Fitting a Helical Minibinder to a Putative Transcriptional Regulator

A surface that mixes exposed hydrophobic side chains with serines and charged groups poses a double problem. A partner must cover the oily parts closely while replacing the hydrogen bonds that the polar parts would otherwise make with water. The target here, a putative transcriptional regulator from Nitrosomonadales, presented such a surface. All structures and binding outcomes below were predicted by computation, not measured.

Target sequence: MMNVFIVEDSEAMRESLRSMLSEFHTVRIVGYAADEMDAVEQINALLPDVVILDLNLQSGSGVAVLKNIKKRHGEIKVMVLTNCNGELYVDACKRANADYFFDKSFQFMQVREVFWNWEHAGHPDNKLDGRLPC

Starting binder sequence: PLSPRAREIVERFVEATEEMKREGKSIREILQQQNLMMVEALPKSREAFEEMLRLHRELIAEHQQ

The 65-residue binder engaged the site through its second and third helices. Together they surrounded Phe106, in a target loop, and extended across the target's helical residues Phe108 and Met109. Each step introduced two binder mutations into the parent, meaning the best design up to that point.

The first step was V39L/I60L. Binder Val39, in helix 2, lay against target Ser16, Ser19 and Phe108, while Ile60, in helix 3, met target Phe106. The variant came out far behind in the prediction and could not be placed reliably on the target. Both mutations preserved hydrophobic character, suggesting that side-chain shape mattered at one or both positions.

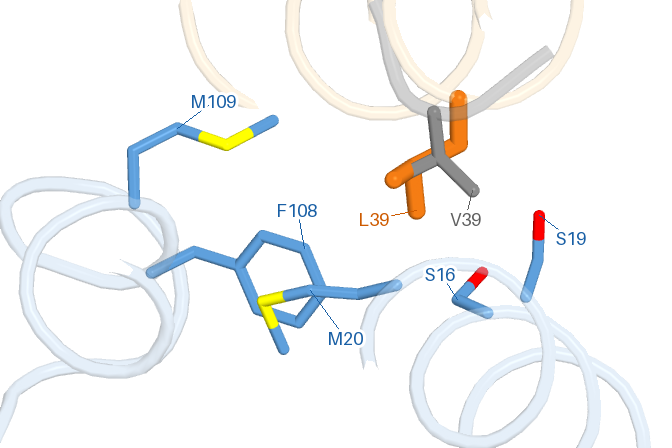
V39L, with the old side chain gray, the new one orange, and target residues including Ser16, Ser19 and Phe108 blue. In every panel, a dashed line is a polar contact in that particular model; a bond that most other predictions lack is treated as absent in the text.

N35S/Q64L changed binder Asn35, which hydrogen-bonded to the backbone of target Lys104 and Ser105 and touched Phe108, along with Gln64, which only grazed target Phe106. The modelled interaction became weaker. Ser35 kept the Phe108 contact and binder Val39 gained target Met20, but the hydrogen bonds disappeared, probably because serine was too short to reach the backbone.

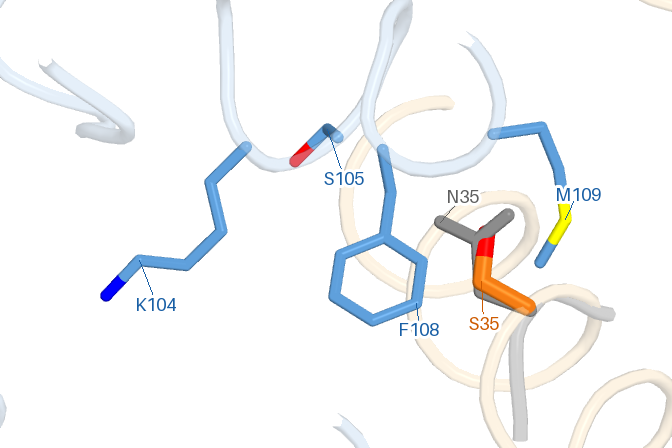
N35S beside target Lys104, Ser105 and Phe108.

In R28E/F49Y, the first mutation reversed the charge of binder Arg28, a helix 2 residue that paired with target Asp103 and rested on Ser105 and Phe106. The second added a hydroxyl to Phe49, in helix 3 against target Met109 and Arg112. The result was far inferior by the score, with no dependable binding geometry. Repulsion between glutamate and Asp103 was a plausible contributor.

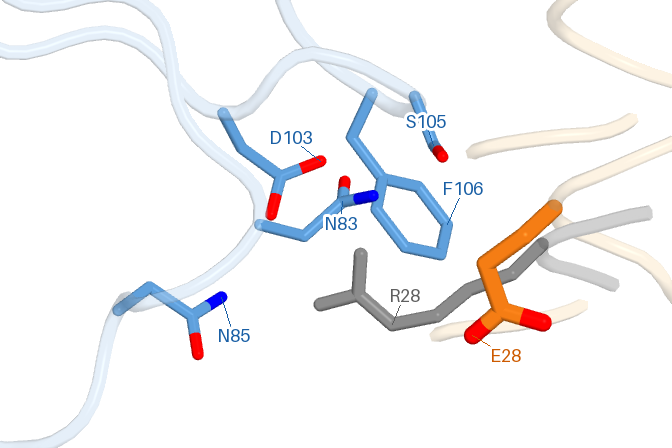
R28E near target Asp103, Ser105 and Phe106.

R28V/N35E altered both the binder's salt bridge to target Asp103 and its amide link to the loop backbone. This pair fell well behind the parent in the prediction, and its placement was uncertain. Valine cannot form an ion pair, and glutamate lacks asparagine's hydrogen-bond donor, so two polar attachments may have been lost together.

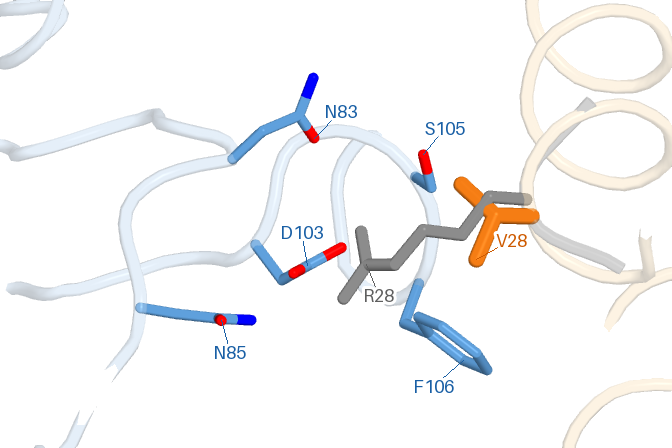
R28V, superimposed on the parent's pose, with target Asp103, Ser105 and Phe106.

L31G/L53I removed the side chain of binder Leu31, which covered target Ser105 and Phe106 from helix 2, and shifted the branch point of Leu53, which met target Met109 from helix 3. The modelled interaction was much weaker, and no convincing complex emerged. Glycine probably left a gap and loosened the helix, although the isoleucine may also have contributed.

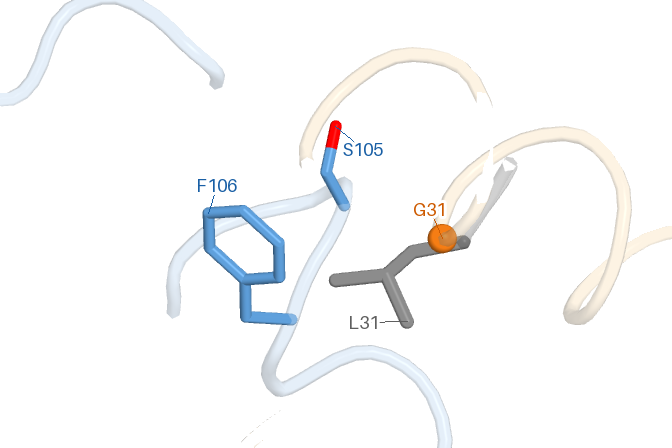
L31G facing target Ser105 and Phe106.

H56Q/R57K lay within binder helix 3, where His56 brushed target Ser105 and Arg57 formed a salt bridge with target Glu113. The variant was about level by the score, and the parent was retained. Gln56 lightly touched target Met109, while Lys57 made no lasting contact. The bridge to Glu113 therefore seemed dispensable.

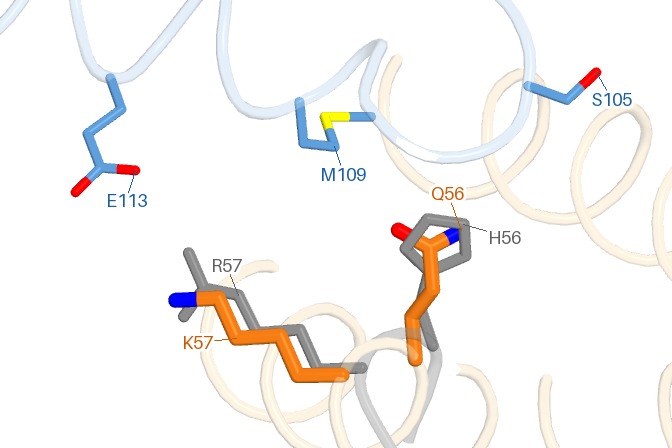
H56Q/R57K with target Ser105, Met109 and Glu113.

R28Y/I60K put an aromatic ring in place of the binder's partner for target Asp103, and a charge in place of the isoleucine beside target Phe106. The prediction left it far behind, without a settled orientation. Losing the ion pair and bringing an ammonium group near a hydrophobic patch could each have been costly.

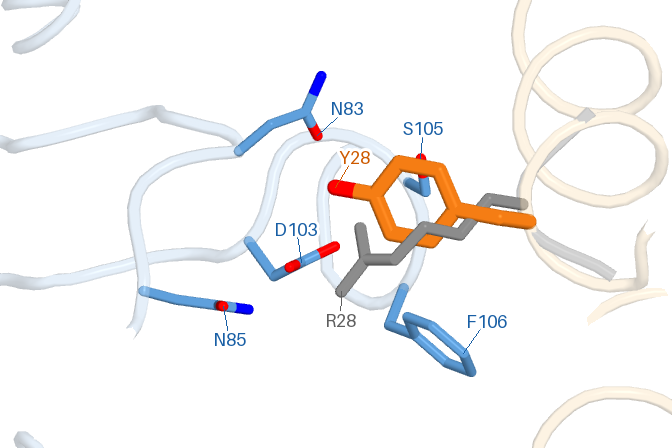
R28Y, overlaid on the parent's pose, near target Asp103 and Phe106.

I60W/Q64F offered target Phe106 two aromatic neighbours, where binder Ile60 had made firm contact and Gln64 only a glancing one. By the score it was greatly inferior, and the binder's position was unresolved. Aromatic rings often associate favourably, but there may have been too little room for them here.

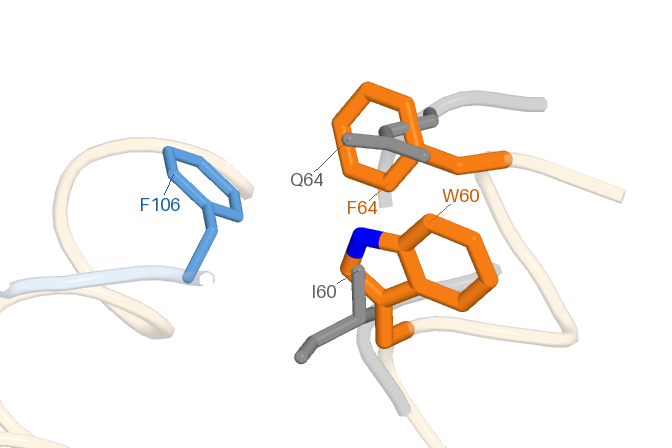
I60W/Q64F around target Phe106.

I27V/L53I trimmed one carbon from binder Ile27, in helix 2 against target Phe106, and reshaped Leu53, against target Met109. The modelled interaction weakened sharply. Val27 scarcely reached the ring, and Ile53 had no persistent partner. Both hydrophobic contacts apparently depended on the reach of the original side chains.

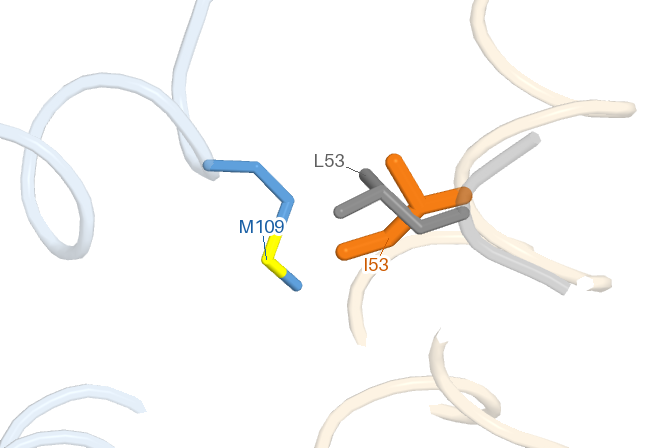
L53I next to target Met109.

V39I/I60Y enlarged binder Val39, which sat among target Ser16, Ser19 and Phe108, and Ile60, which bordered target Phe106. The design trailed by a wide margin in the prediction and gave no trustworthy pose. Crowding was possible at either site, though size alone would not explain any harm from the earlier I60L.

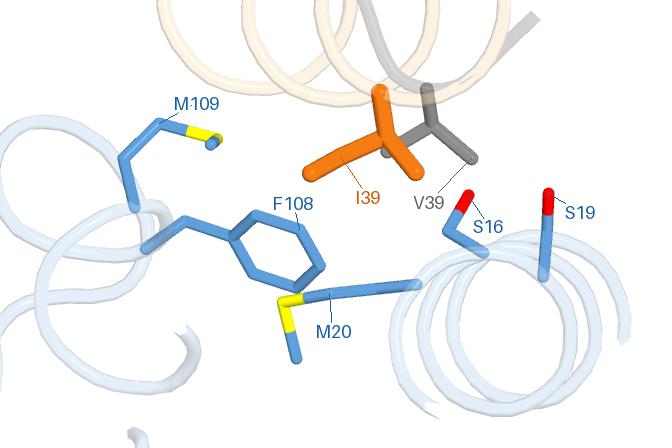
V39I among target Ser16, Ser19, Met20 and Phe108.

E40S/P43K changed two residues of binder helix 2, Glu40 and Pro43, neither in steady contact with the target. The variant came out ahead in the prediction and became the parent. Lys43 hydrogen-bonded to target Ser22, while Ser40 stayed free. Binder Val39 gained target Met20 and binder Leu42 gained target Arg112, although the bridge to target Glu113 lapsed. The new bond may have helped, as may removing a proline, which cannot donate a helical hydrogen bond.

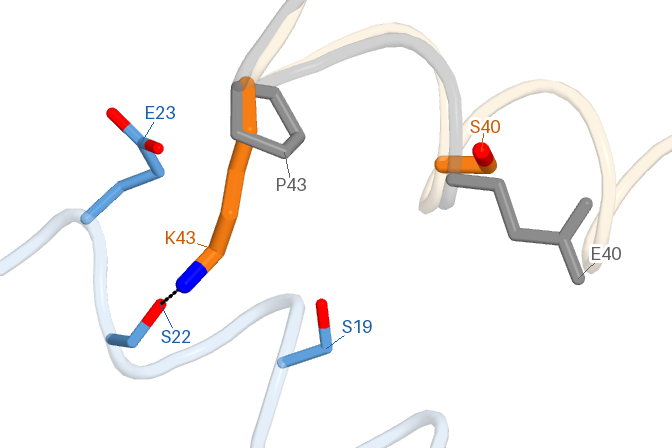
E40S/P43K with target Ser19, Ser22 and Glu23.

On this parent, R28Q/R57H replaced binder Arg28, still paired with target Asp103, and Arg57, now without a regular partner. It proved much inferior by the score. Gln28 retained target Phe106 but lost Asp103 and Ser105, and His57 remained unengaged. Since position 57 had tolerated a change before, the missing Arg28 contacts were the likelier cause.

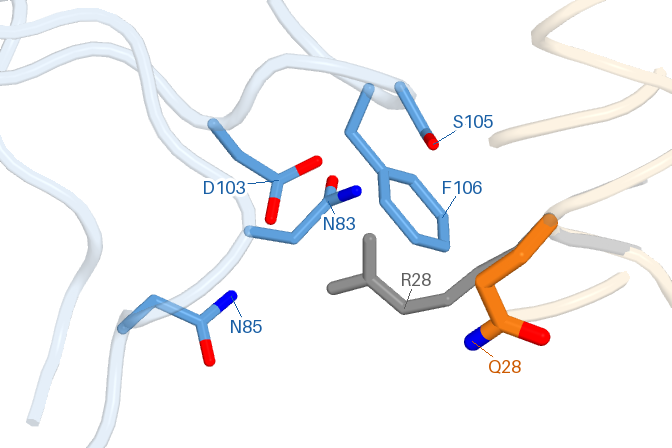
R28Q opposite target Asp103, Ser105 and Phe106.

M38Y/L42W introduced large rings into binder helix 2, where Met38 leaned on target Met109 and Leu42 on target Arg112. A far weaker modelled interaction followed, with no well-defined arrangement of the two proteins. The added bulk may have held the helix away from the surface.

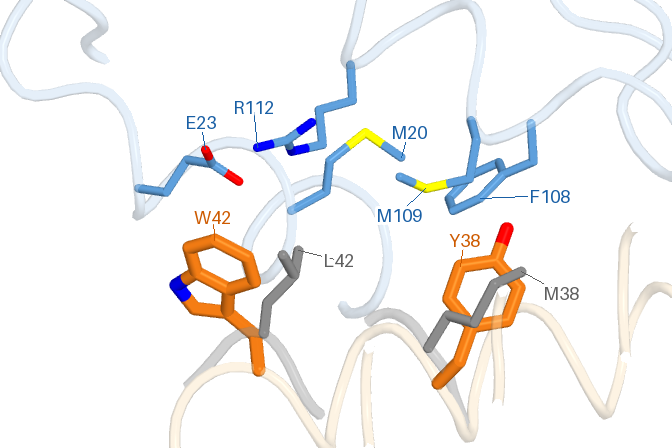
M38Y/L42W near target Met20, Met109 and Arg112.

F49I/I60Y took a ring from binder position 49, against target Met109 and Arg112, and added one at position 60, against target Phe106. It finished far behind in the prediction, its contacts too uncertain to read. Isoleucine may have covered less of the target than phenylalanine, and Tyr60 had already appeared in one unfavourable pair.

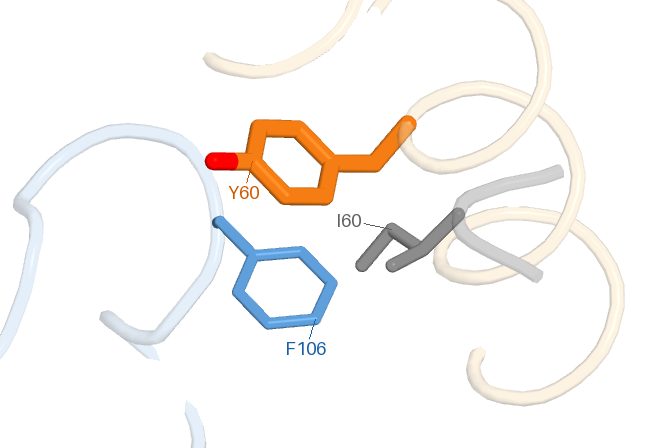
I60Y beside target Phe106.

Q32M/L42F exchanged binder Gln32, a helix 2 residue hydrogen-bonded to target Ser105, and Leu42, which adjoined target Arg112. The variant was markedly inferior by the score. Met32 lay against target Met13 and Lys104 instead, and Phe42 against target Glu23. These new contacts seemingly failed to repay the lost hydrogen bond and packing.

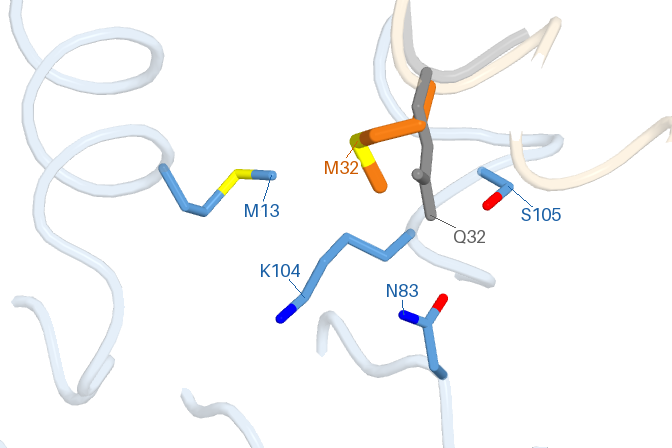
Q32M with target Met13, Lys104 and Ser105.

L36N/K43D made binder Leu36, which skimmed target Ser16 from helix 2, polar and reversed the charge of Lys43, the partner of target Ser22. The modelled interaction grew much weaker, and no reliable pose was found. Aspartate may have been too short for Ser22 or repelled by nearby target Glu23, while asparagine tends to destabilize helices.

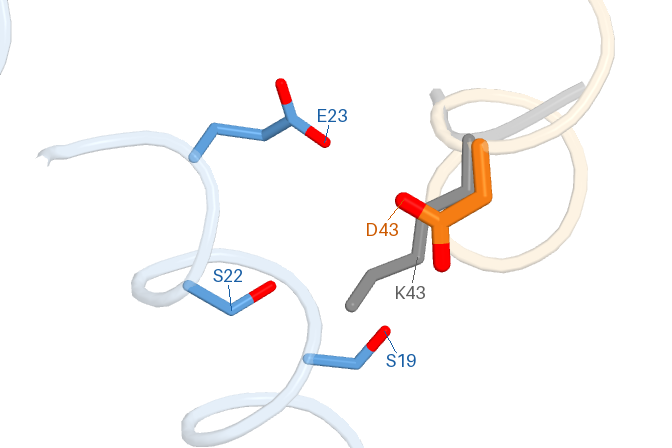
K43D, laid onto the parent's pose, with target Ser19, Ser22 and Glu23.

R28K/L42S preserved the binder's positive charge opposite target Asp103 and shortened the side chain resting on target Arg112. The prediction put it a long way behind, with the complex poorly defined. Lysine may not have reproduced arginine's flat, multiply hydrogen-bonding tip, but losing the leucine could equally have been responsible.

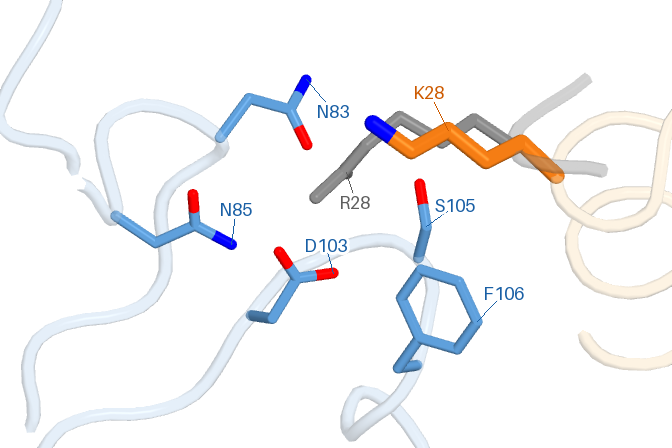
R28K near target Asp103, Ser105 and Phe106.

E19R/M38L reversed the charge of binder Glu19, a helix 1 residue with no stable target contact, and replaced Met38, which touched target Met109. The modelled interaction became stronger, and both mutations were carried forward. Leu38 still met Met109 and Arg19 found no partner, so the contacts did not explain the gain. A less flexible side chain at 38 or a change in overall charge might have helped.

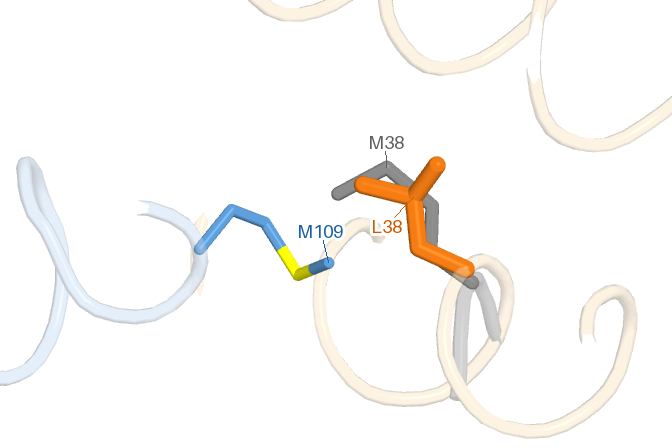
M38L against target Met109.

R28L/H63Y altered two binder neighbours of target Phe106: Arg28, which also engaged target Asp103 and Ser105, and His63, near the end of helix 3. The outcome was far inferior by the score. Both new residues touched Phe106, but the Asp103 and Ser105 contacts vanished, and binder Leu42 lost a contact it had acquired with target Met20. Covering the ring apparently could not substitute for the salt bridge.

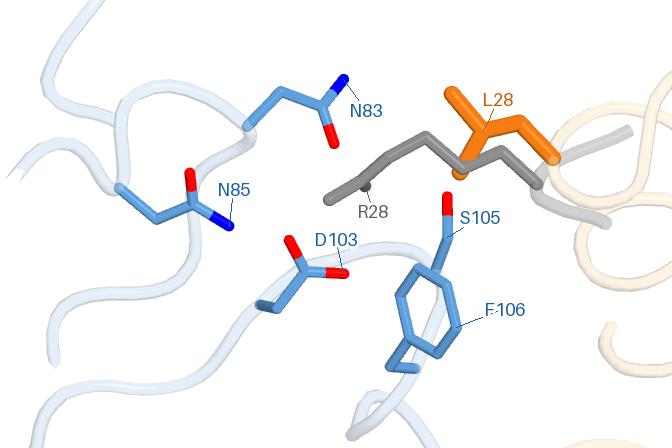
R28L with target Asp103, Ser105 and Phe106.

The best design overall carried E19R/M38L/E40S/P43K and came out far ahead of the starting binder in the prediction. In its confidently modelled interface, binder Arg57 again paired with target Glu113, and binder Arg46 paired with target Glu23 while lying near the like charge of target Arg112.

Final binder sequence: PLSPRAREIVERFVEATERMKREGKSIREILQQQNLMLVSALKKSREAFEEMLRLHRELIAEHQQ

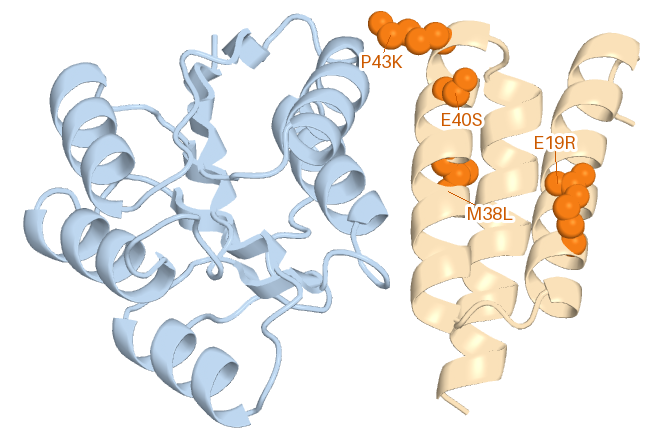
The whole final complex, with the target pale blue, the binder pale orange, and side chains that differ from the start as orange spheres.

Because mutations always came in pairs, preferences at single positions remained inferences. The predictions favoured a close enclosure of target Phe106 by binder Ile27, Leu31, Ile60 and His63, and a second hydrophobic group, Leu38, Phe49 and Leu53, around target Met109. They also favoured specific polar partners: arginine at binder position 28 for target Asp103, and amides at 32 and 35 for target Ser105 and its backbone. Farther along helix 2, modest aliphatic residues at 39 and 42 suited the surface around target Met20, with lysine at 43 reaching target Ser22.

The predictions disfavoured every pair that replaced binder Arg28 or Ile60, added aromatic bulk to the interface, or removed the hydrogen bonds to the target loop. The bridge to target Glu113 appeared optional. Predicted gains came from changes at the edge of the site or away from it, together with one conservative exchange beside Met109, while the binder residues around Phe106 stayed intact.